# A helical minibinder against an Fe2+/Zn2+ uptake regulation protein

The target was an Fe2+/Zn2+ uptake regulation protein from Campylobacterales, or possibly one domain of it. The site lay near its N-terminus, across several helices and their adjoining loops. The binder, a 68-residue miniprotein, approached it with two helices joined by a loop.

Target sequence: MKLIEQIKNSGLKATPSRVELLESLYLSNSPQSYEDIRNNFSMDKATFYRNMATFEEKGFISSIESPDKRRYYEYVDKKHAHFFCLSCGNIECLREKIFELENYQIETITVKGYCPKCIKKDEV

Starting binder sequence: SRVAFLRAIVRGIKKEMRKLSALVEGSPDEAISEYWLAEWLKVFPKFKRVNRMLQEAEAEERRRKKRQ

Co-folded model of the target and the binder:
């Protein structure tokens, strides 16, 4: 399994909790909070956060703090920007938008605003 | 009830997975650890399938209670 090899090649033991978490994030199409996925795992909360910190240190995942102060996690494939809707809290991956500043090293890009659905709700 | 039935099954699968996880963690070398991880990987698809069924059953029960 490619993810098991990824874990081992980083120097980590391939434990069930690590395989379970990394696979779940790898297969997800959107960033996931602890609350989104807590019922999908057999591990406790402390084990979850320990593994997420380890995965972030190793570069397997990114953590994303949303405007609602919840922390979201996603498997790192390619760096990309995120859009946060300030009304509904929806998070979108902006994979097709390229953000470059010549001679800068950009680590993260976050766009905040109102999604099309929420704009239509405000048109009364 | 269907929800209660599925909860019991998921609890049993989770117990089996926790036992296998402890064996992975307690293994003295990599070969033994990998043997138990392979056993855990045989159970994991069953957990995913039944847990999804439980989540769907819980959602359906919530919809029924909301309509009452």
């Amino acid at each position: 399994m490619k993810l098991i090899e990824q874990i081992k090649n980083s120097g980590l033991k391939a434990t069930p909790s690590r395989v379970e978490l990394l696979e779940s994030l790898y297969l997800s199409n959107s960033p996931q909070s602890y609350e989104d996925i807590r019922n999908n795992f057999s591990m406790d909360k402390a084990t979850f956060y320990r593994n997420m910190a380890t995965f972030e240190e190793k570069g397997f995942i990114s953590s994303i703090e949303s405007p609602d102060k919840r922390r979201y996690y996603e498997y790192v494939d390619k760096k990309h920007a995120h859009f946060f809707c300030l009304s509904c809290g929806n998070i979108e991956c902006l994979r097709e938008k390229i953000f470059e500043l010549e001679n800068y090293q950009i680590e993260t890009i976050t766009v905040k605003g109102y999604c099309p659905k929420c704009i239509k709700k405000d048109e009364v | 009830s269907r929800v209660a039935f599925l909860r019991a099954i998921v609890r049993g699968i989770k117990k089996e997975m926790r036992k296998l996880s402890a064996l992975v963690e307690g293994s003295p070398d990599e070969a033994i650890s990998e043997y138990w991880l392979a056993e855990w990987l045989k159970v994991f698809p069953k957990f995913k399938r039944v847990n999804r069924m439980l989540q769907e059953a819980e959602a359906e029960e919530r919809r029924r209670k909301k309509r009452q």

The site included a nonpolar stretch (Ile4, Pro16 and Val19), an acidic pair (Glu20 and Glu23), the basic Lys8 and Lys13, and a segment running from Arg38 to Ser42. Nothing was measured in a laboratory: all structures and outcomes were computed. Each variant was made from the current lead, the best design up to that point, and compared with it. Mutations always refer to the binder.

## The acidic pair and the Pro16 patch

The first variant was Leu20His/Phe44Trp. Leu20, in the first helix, had no steady target contact, while Phe44, in the second, lay against the target's Glu20 and Glu23. The prediction was essentially unchanged, and the starting design remained the lead. His20 also stayed clear of the target. The larger Trp44 additionally reached target Met1 and Val19, and binder Ser27 made a backbone hydrogen bond to target Lys13, but these extra contacts brought no net advantage.

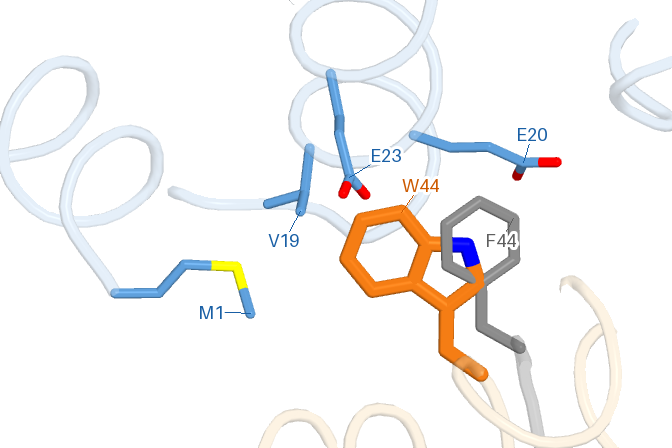
Phe44Trp beside target Met1, Val19, Glu20 and Glu23, with the old side chain gray, the new one orange and target residues blue. In every panel, a dashed line is a polar contact in that particular model; only those that persist from model to model count as bonds in the text.

Ser21Asn changed a first-helix residue that rested on the target's Pro16. The predicted effect was neutral, and the mutation was not kept. Asn21 hydrogen-bonded to both the backbone and side chain of target Ser17, and binder Lys14, Met17 and Arg18 engaged target Ser42. However, binder Lys48 lost its salt bridge to target Glu23, which may have offset these additions.

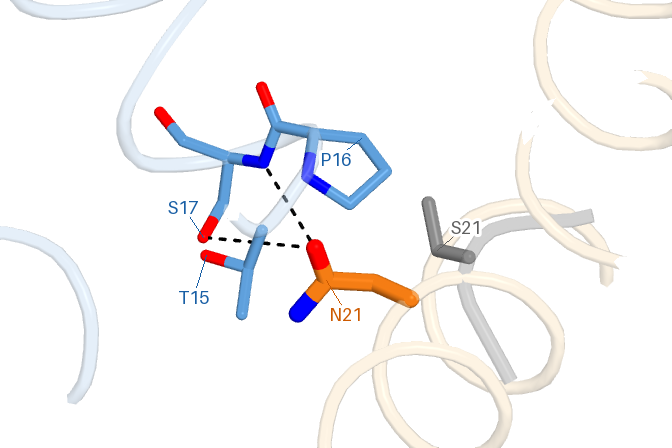
Ser21Asn with target Thr15, Pro16 and Ser17.

Ser21Asn/Ser27Thr combined that mutation with one in the binder's loop, where Ser27 only grazed target Lys13. This variant outperformed the starting design in silico and became the current lead. The Ser17 and Ser42 contacts reappeared, this time with the Lys48 salt bridge intact, and Thr27 made a backbone hydrogen bond to Lys13. Since Asn21 alone had been neutral, Thr27 evidently mattered in this combination, perhaps because its branched side chain steadied the loop.

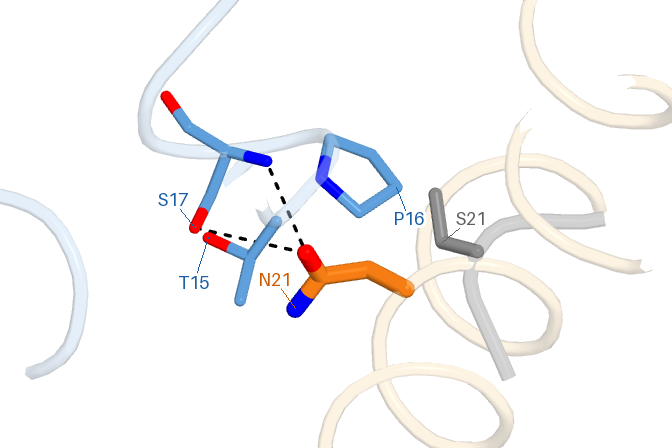
Ser21Asn, from the double mutant, near target Thr15, Pro16 and Ser17.

Asn21His replaced the amide that touched target Pro16 and hydrogen-bonded to Ser17. It came out behind in the prediction. His21 touched both residues but made neither hydrogen bond, and binder Met17 and Arg18 let go of target Ser42. Although binder Leu37 picked up target Ala14, the ring probably could not reproduce the amide's fit against Ser17.

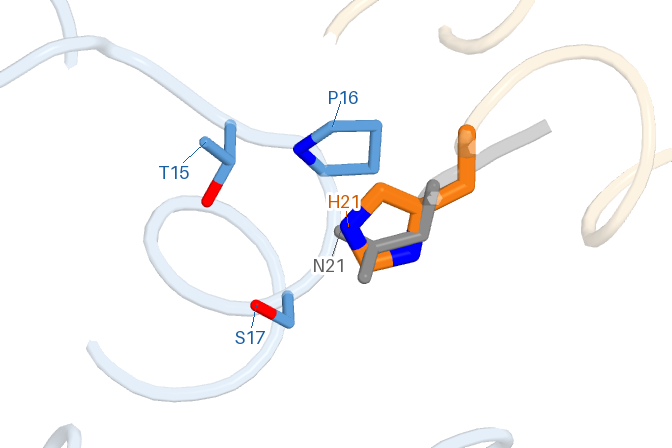
Asn21His next to target Thr15, Pro16 and Ser17.

## The second helix and binder position 20

Ser33Trp/Phe47Pro altered two second-helix positions. Ser33 scarcely reached target Lys13, whereas Phe47 lay on target Asn40 and Phe41. The result was a large predicted loss. The binder could not be placed with confidence, so there were no reliable contacts to examine. Proline lacks the backbone NH that a helix needs and may have distorted this one, though the bulky Trp33 could also have contributed.

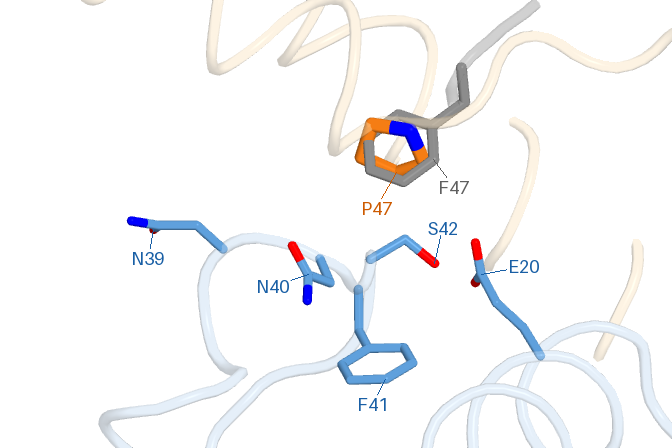
Phe47Pro with target Glu20, Asn39, Asn40, Phe41 and Ser42.

In Phe44Arg/Gln55Thr, the mutated residues were the ring over the target's acidic pair and a glutamine hydrogen-bonded to target Asn40. The variant underperformed in silico. Arg44 formed salt bridges with both Glu20 and Glu23, but binder Lys48 lost its own to Glu23, and Thr55 had no steady contact. Exposed charge pairs compete with water and may have been a poor exchange for aromatic packing, although the two mutations were not tested separately.

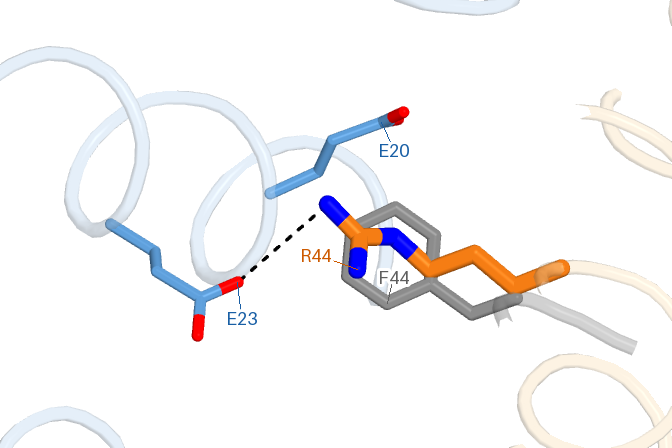
Phe44Arg facing target Glu20 and Glu23.

Leu20His was next tried alone, at a position that still had no steady target contact. The predicted effect was positive, and His20 joined the current lead. It merely brushed target Pro16, while binder Trp40 gained contact with target Val19. These small changes did not clearly explain the result, which may have reflected an indirect effect on how the helices sat.

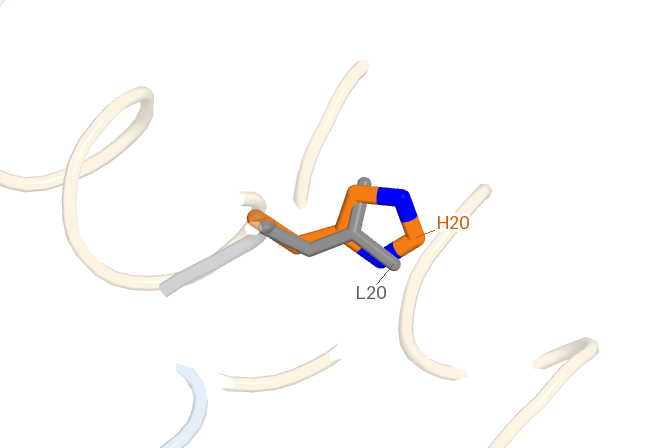
Leu20His, with no target residue close enough to be drawn.

Phe47Lys put a flexible, charged chain in place of the ring that, in this lead, touched target Asn40, Phe41 and Ser42. It was expected to reduce affinity sharply. No dependable binding arrangement emerged. Because lysine is well suited to helices, the likely cause was the loss of the broad nonpolar face or the arrival of a charge.

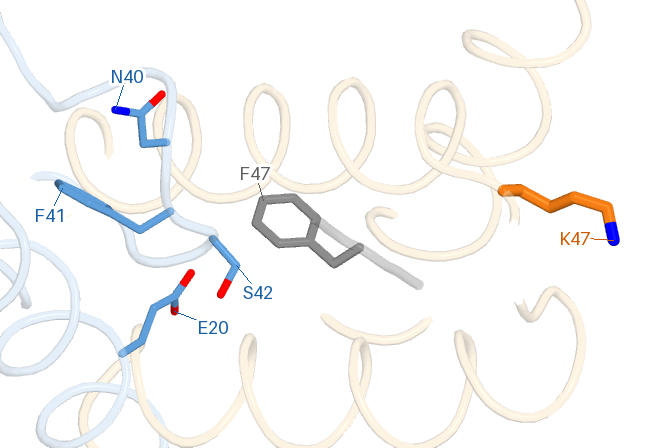
Phe47Lys laid onto the earlier design's pose, with target Glu20, Asn40, Phe41 and Ser42.

Gln55Leu exchanged the hydrogen-bond partner of target Asn40 for a nonpolar residue. The variant came out level in the prediction and was not carried forward. Leu55 only skimmed target Asn39 and Asn40, suggesting that the hydrogen bond was dispensable. That also made Arg44 the likelier source of the loss in Phe44Arg/Gln55Thr, though threonine could have had a cost of its own.

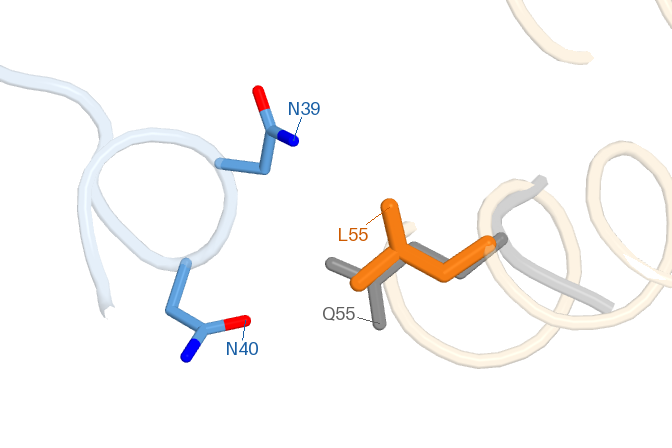
Gln55Leu alongside target Asn39 and Asn40.

## Around the target's Ser17 and Ser42

Met17Gln/Gln55His changed a first-helix methionine resting on target Ser42, together with the glutamine bonded to target Asn40. It fell far behind in the prediction. Gln17 hydrogen-bonded to target Glu20 instead, and His55 lay against target Asn39. Binder Glu25 gained a salt bridge to target Arg18, and binder Trp40 bonded to Glu20 but left Val19. The binder's own Arg18 lost its hydrogen bond to the Ser42 backbone. New polar contacts apparently did not replace the original packing, but neither mutation could be blamed alone.

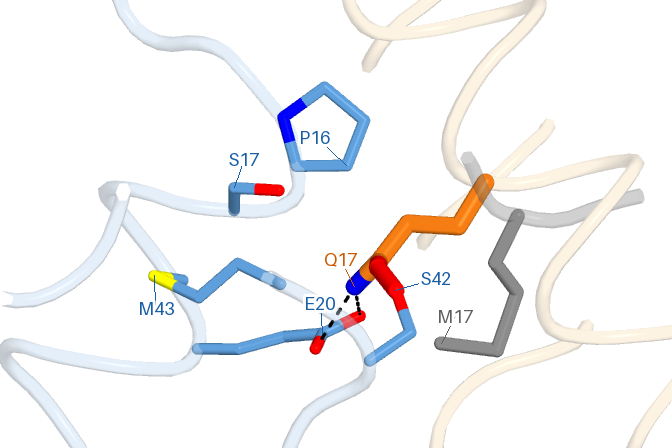
Met17Gln among target Pro16, Ser17, Glu20, Ser42 and Met43.

His20Tyr/Asn21Val replaced the histidine near target Pro16 and the asparagine bonded to target Ser17. The predicted effect was strongly negative. The binder shifted, with Tyr20 making no steady contact and Val21 touching only Pro16. Binder Glu25 took over the hydrogen bonds to Ser17, while binder Lys14, Met17 and Arg18 lost contacts with target Ser42. Valine's side chain cannot hydrogen-bond, so the first helix may have lost its alignment, though Tyr20 might have shared responsibility.

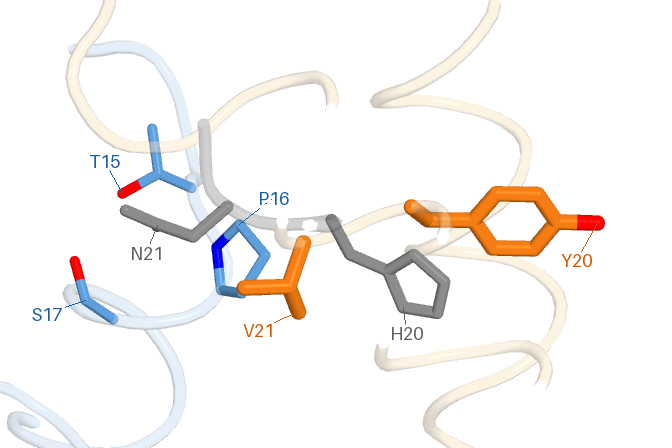
Asn21Val and His20Tyr with target Thr15, Pro16 and Ser17.

Phe47Arg placed a flat guanidinium group where the phenyl ring met target Asn40, Phe41 and Ser42. The variant underperformed badly in silico, and its position on the target was uncertain. As with lysine, a long cationic side chain seemed unable to stand in for the ring, even with target Glu20 nearby.

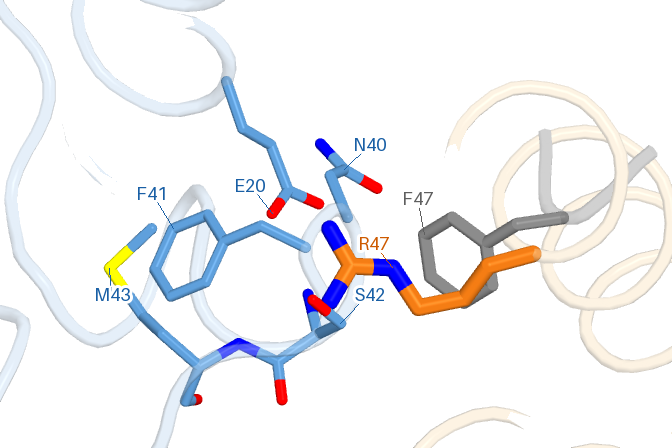
Phe47Arg overlaid on the earlier design's pose, with target Glu20, Asn40, Phe41, Ser42 and Met43.

Met17Phe/Glu34Asn changed the methionine on target Ser42 and the second-helix glutamate that formed a salt bridge with target Lys8. A large predicted loss followed, and no credible complex was obtained. A rigid ring may have crowded the Ser42 region, or removing the charge may have loosened the opposite end of the interface.

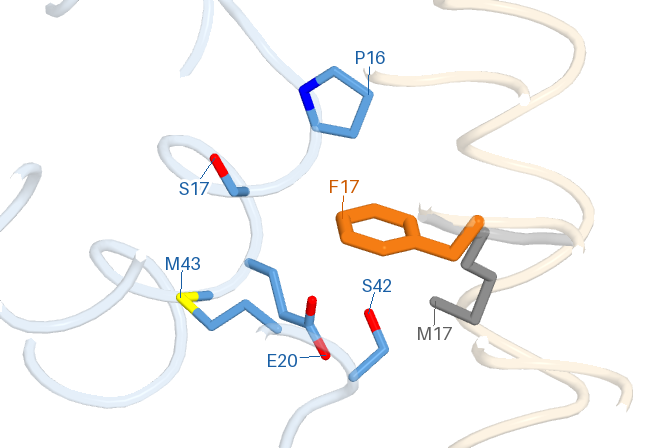
Met17Phe superimposed on the earlier design's pose, with target Pro16, Ser17, Glu20, Ser42 and Met43.

Asn21His/Glu34Asn altered the binder's partners for target Ser17 and Lys8 together. This pair was expected to reduce affinity greatly. His21 again made no hydrogen bonds to Ser17, binder Met17 and Arg18 lost contacts with target Ser42, and binder Val24 lost its packing against target Lys13. Asn34 kept a hydrogen bond to Lys8, whose salt bridge passed to binder Glu30. The loss exceeded that of Asn21His alone, hinting that Glu34 mattered, although the two variants came from different leads.

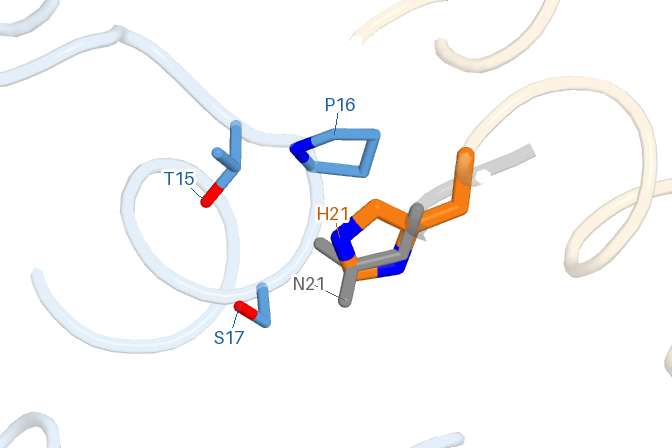
Asn21His, from the double mutant, beside target Thr15, Pro16 and Ser17.

Arg18Met/Phe47Met changed two binder residues that met at target Ser42. Arg18 touched it and bonded to its backbone, while Phe47 covered Asn40 through Ser42. The variant came out well behind in the prediction. Met18 hardly reached Ser42, Met47 had no steady contact, and binder Met17 lost Ser42 as well. Nonpolar character alone seemed insufficient to hold this region, though each mutation's share was unresolved.

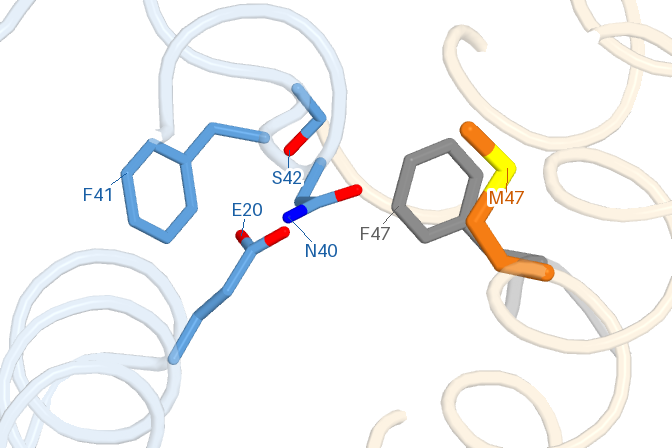
Phe47Met with target Glu20, Asn40, Phe41 and Ser42.

## The surface from Ile4 to Glu23

Phe44Trp, now on its own, enlarged the ring lying across target Glu20 and Glu23. It gave a predicted gain and became the current lead. Trp44 kept that packing and added a hydrogen bond to Glu23. Binder Trp40 also bonded to Glu20, and binder Leu41 touched target Ile4. The indole probably suited this spot because it offered both a broad face and an NH for a carboxylate. Leu20His and Phe44Trp had been neutral together in the starting design, so their value appeared to depend on the surrounding sequence.

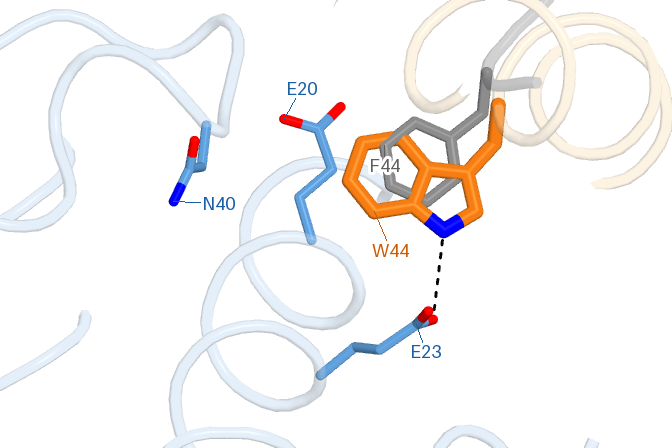
Phe44Trp near target Glu20, Glu23 and Asn40.

Leu37Met lengthened a second-helix side chain seated on target Ile4 and Pro16. The prediction showed no real difference, and Leu37 was retained. Met37 additionally touched target Ala14 and Thr15, but its greater flexibility may have cancelled the benefit of that reach.

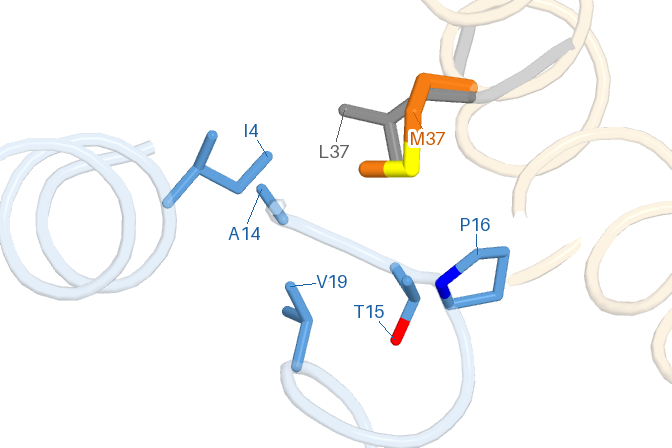
Leu37Met among target Ile4, Ala14, Thr15, Pro16 and Val19.

## The complete interface

The best design carried Leu20His, Ser21Asn, Ser27Thr and Phe44Trp. It far outperformed the starting design in silico, and its interface was predicted with confidence.

Final binder sequence: SRVAFLRAIVRGIKKEMRKHNALVEGTPDEAISEYWLAEWLKVWPKFKRVNRMLQEAEAEERRRKKRQ

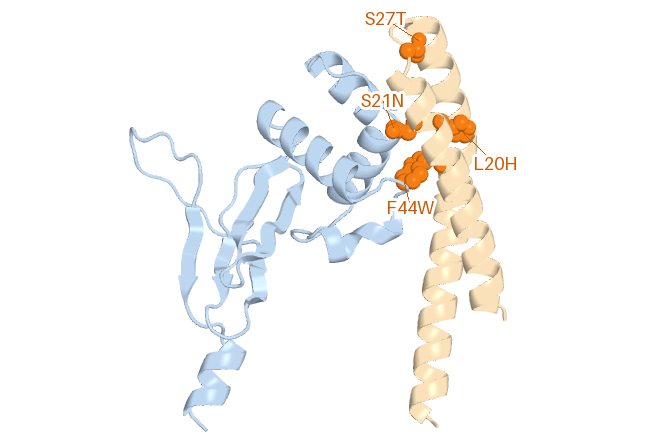
The final complex, with the target pale blue, the binder pale orange and the side chains that differ from the start as orange spheres.

The predictions favored an aromatic ring at binder position 47, against target Asn40 and Phe41, and tryptophan at position 44, covering the acidic pair while bonding to Glu23. They also favored asparagine at position 21 for hydrogen bonds to target Ser17, combined with threonine at loop position 27 beside target Lys13. Histidine was preferred to leucine at position 20, for reasons the contacts left unclear.

Around these positions, binder Val24, Leu37, Trp40 and Leu41 covered the target's nonpolar stretch, while binder Lys14, Met17 and Arg18 met target Ser42. Binder Glu34 and Lys48 supplied opposite charges for target Lys8 and Glu23. Most of these residues were never changed alone, so their individual importance was less certain. Position 37 tolerated methionine, and position 55 tolerated leucine.

The predictions argued against a positive charge at position 47 and histidine at position 21. On the weaker evidence of double mutants, they also disfavored proline or methionine at 47, valine at 21, arginine at 44, and replacing Met17, Arg18 or Glu34. Overall, they favored aromatic packing joined to well-placed hydrogen bonds, and an added contact or salt bridge was no guarantee of a predicted gain.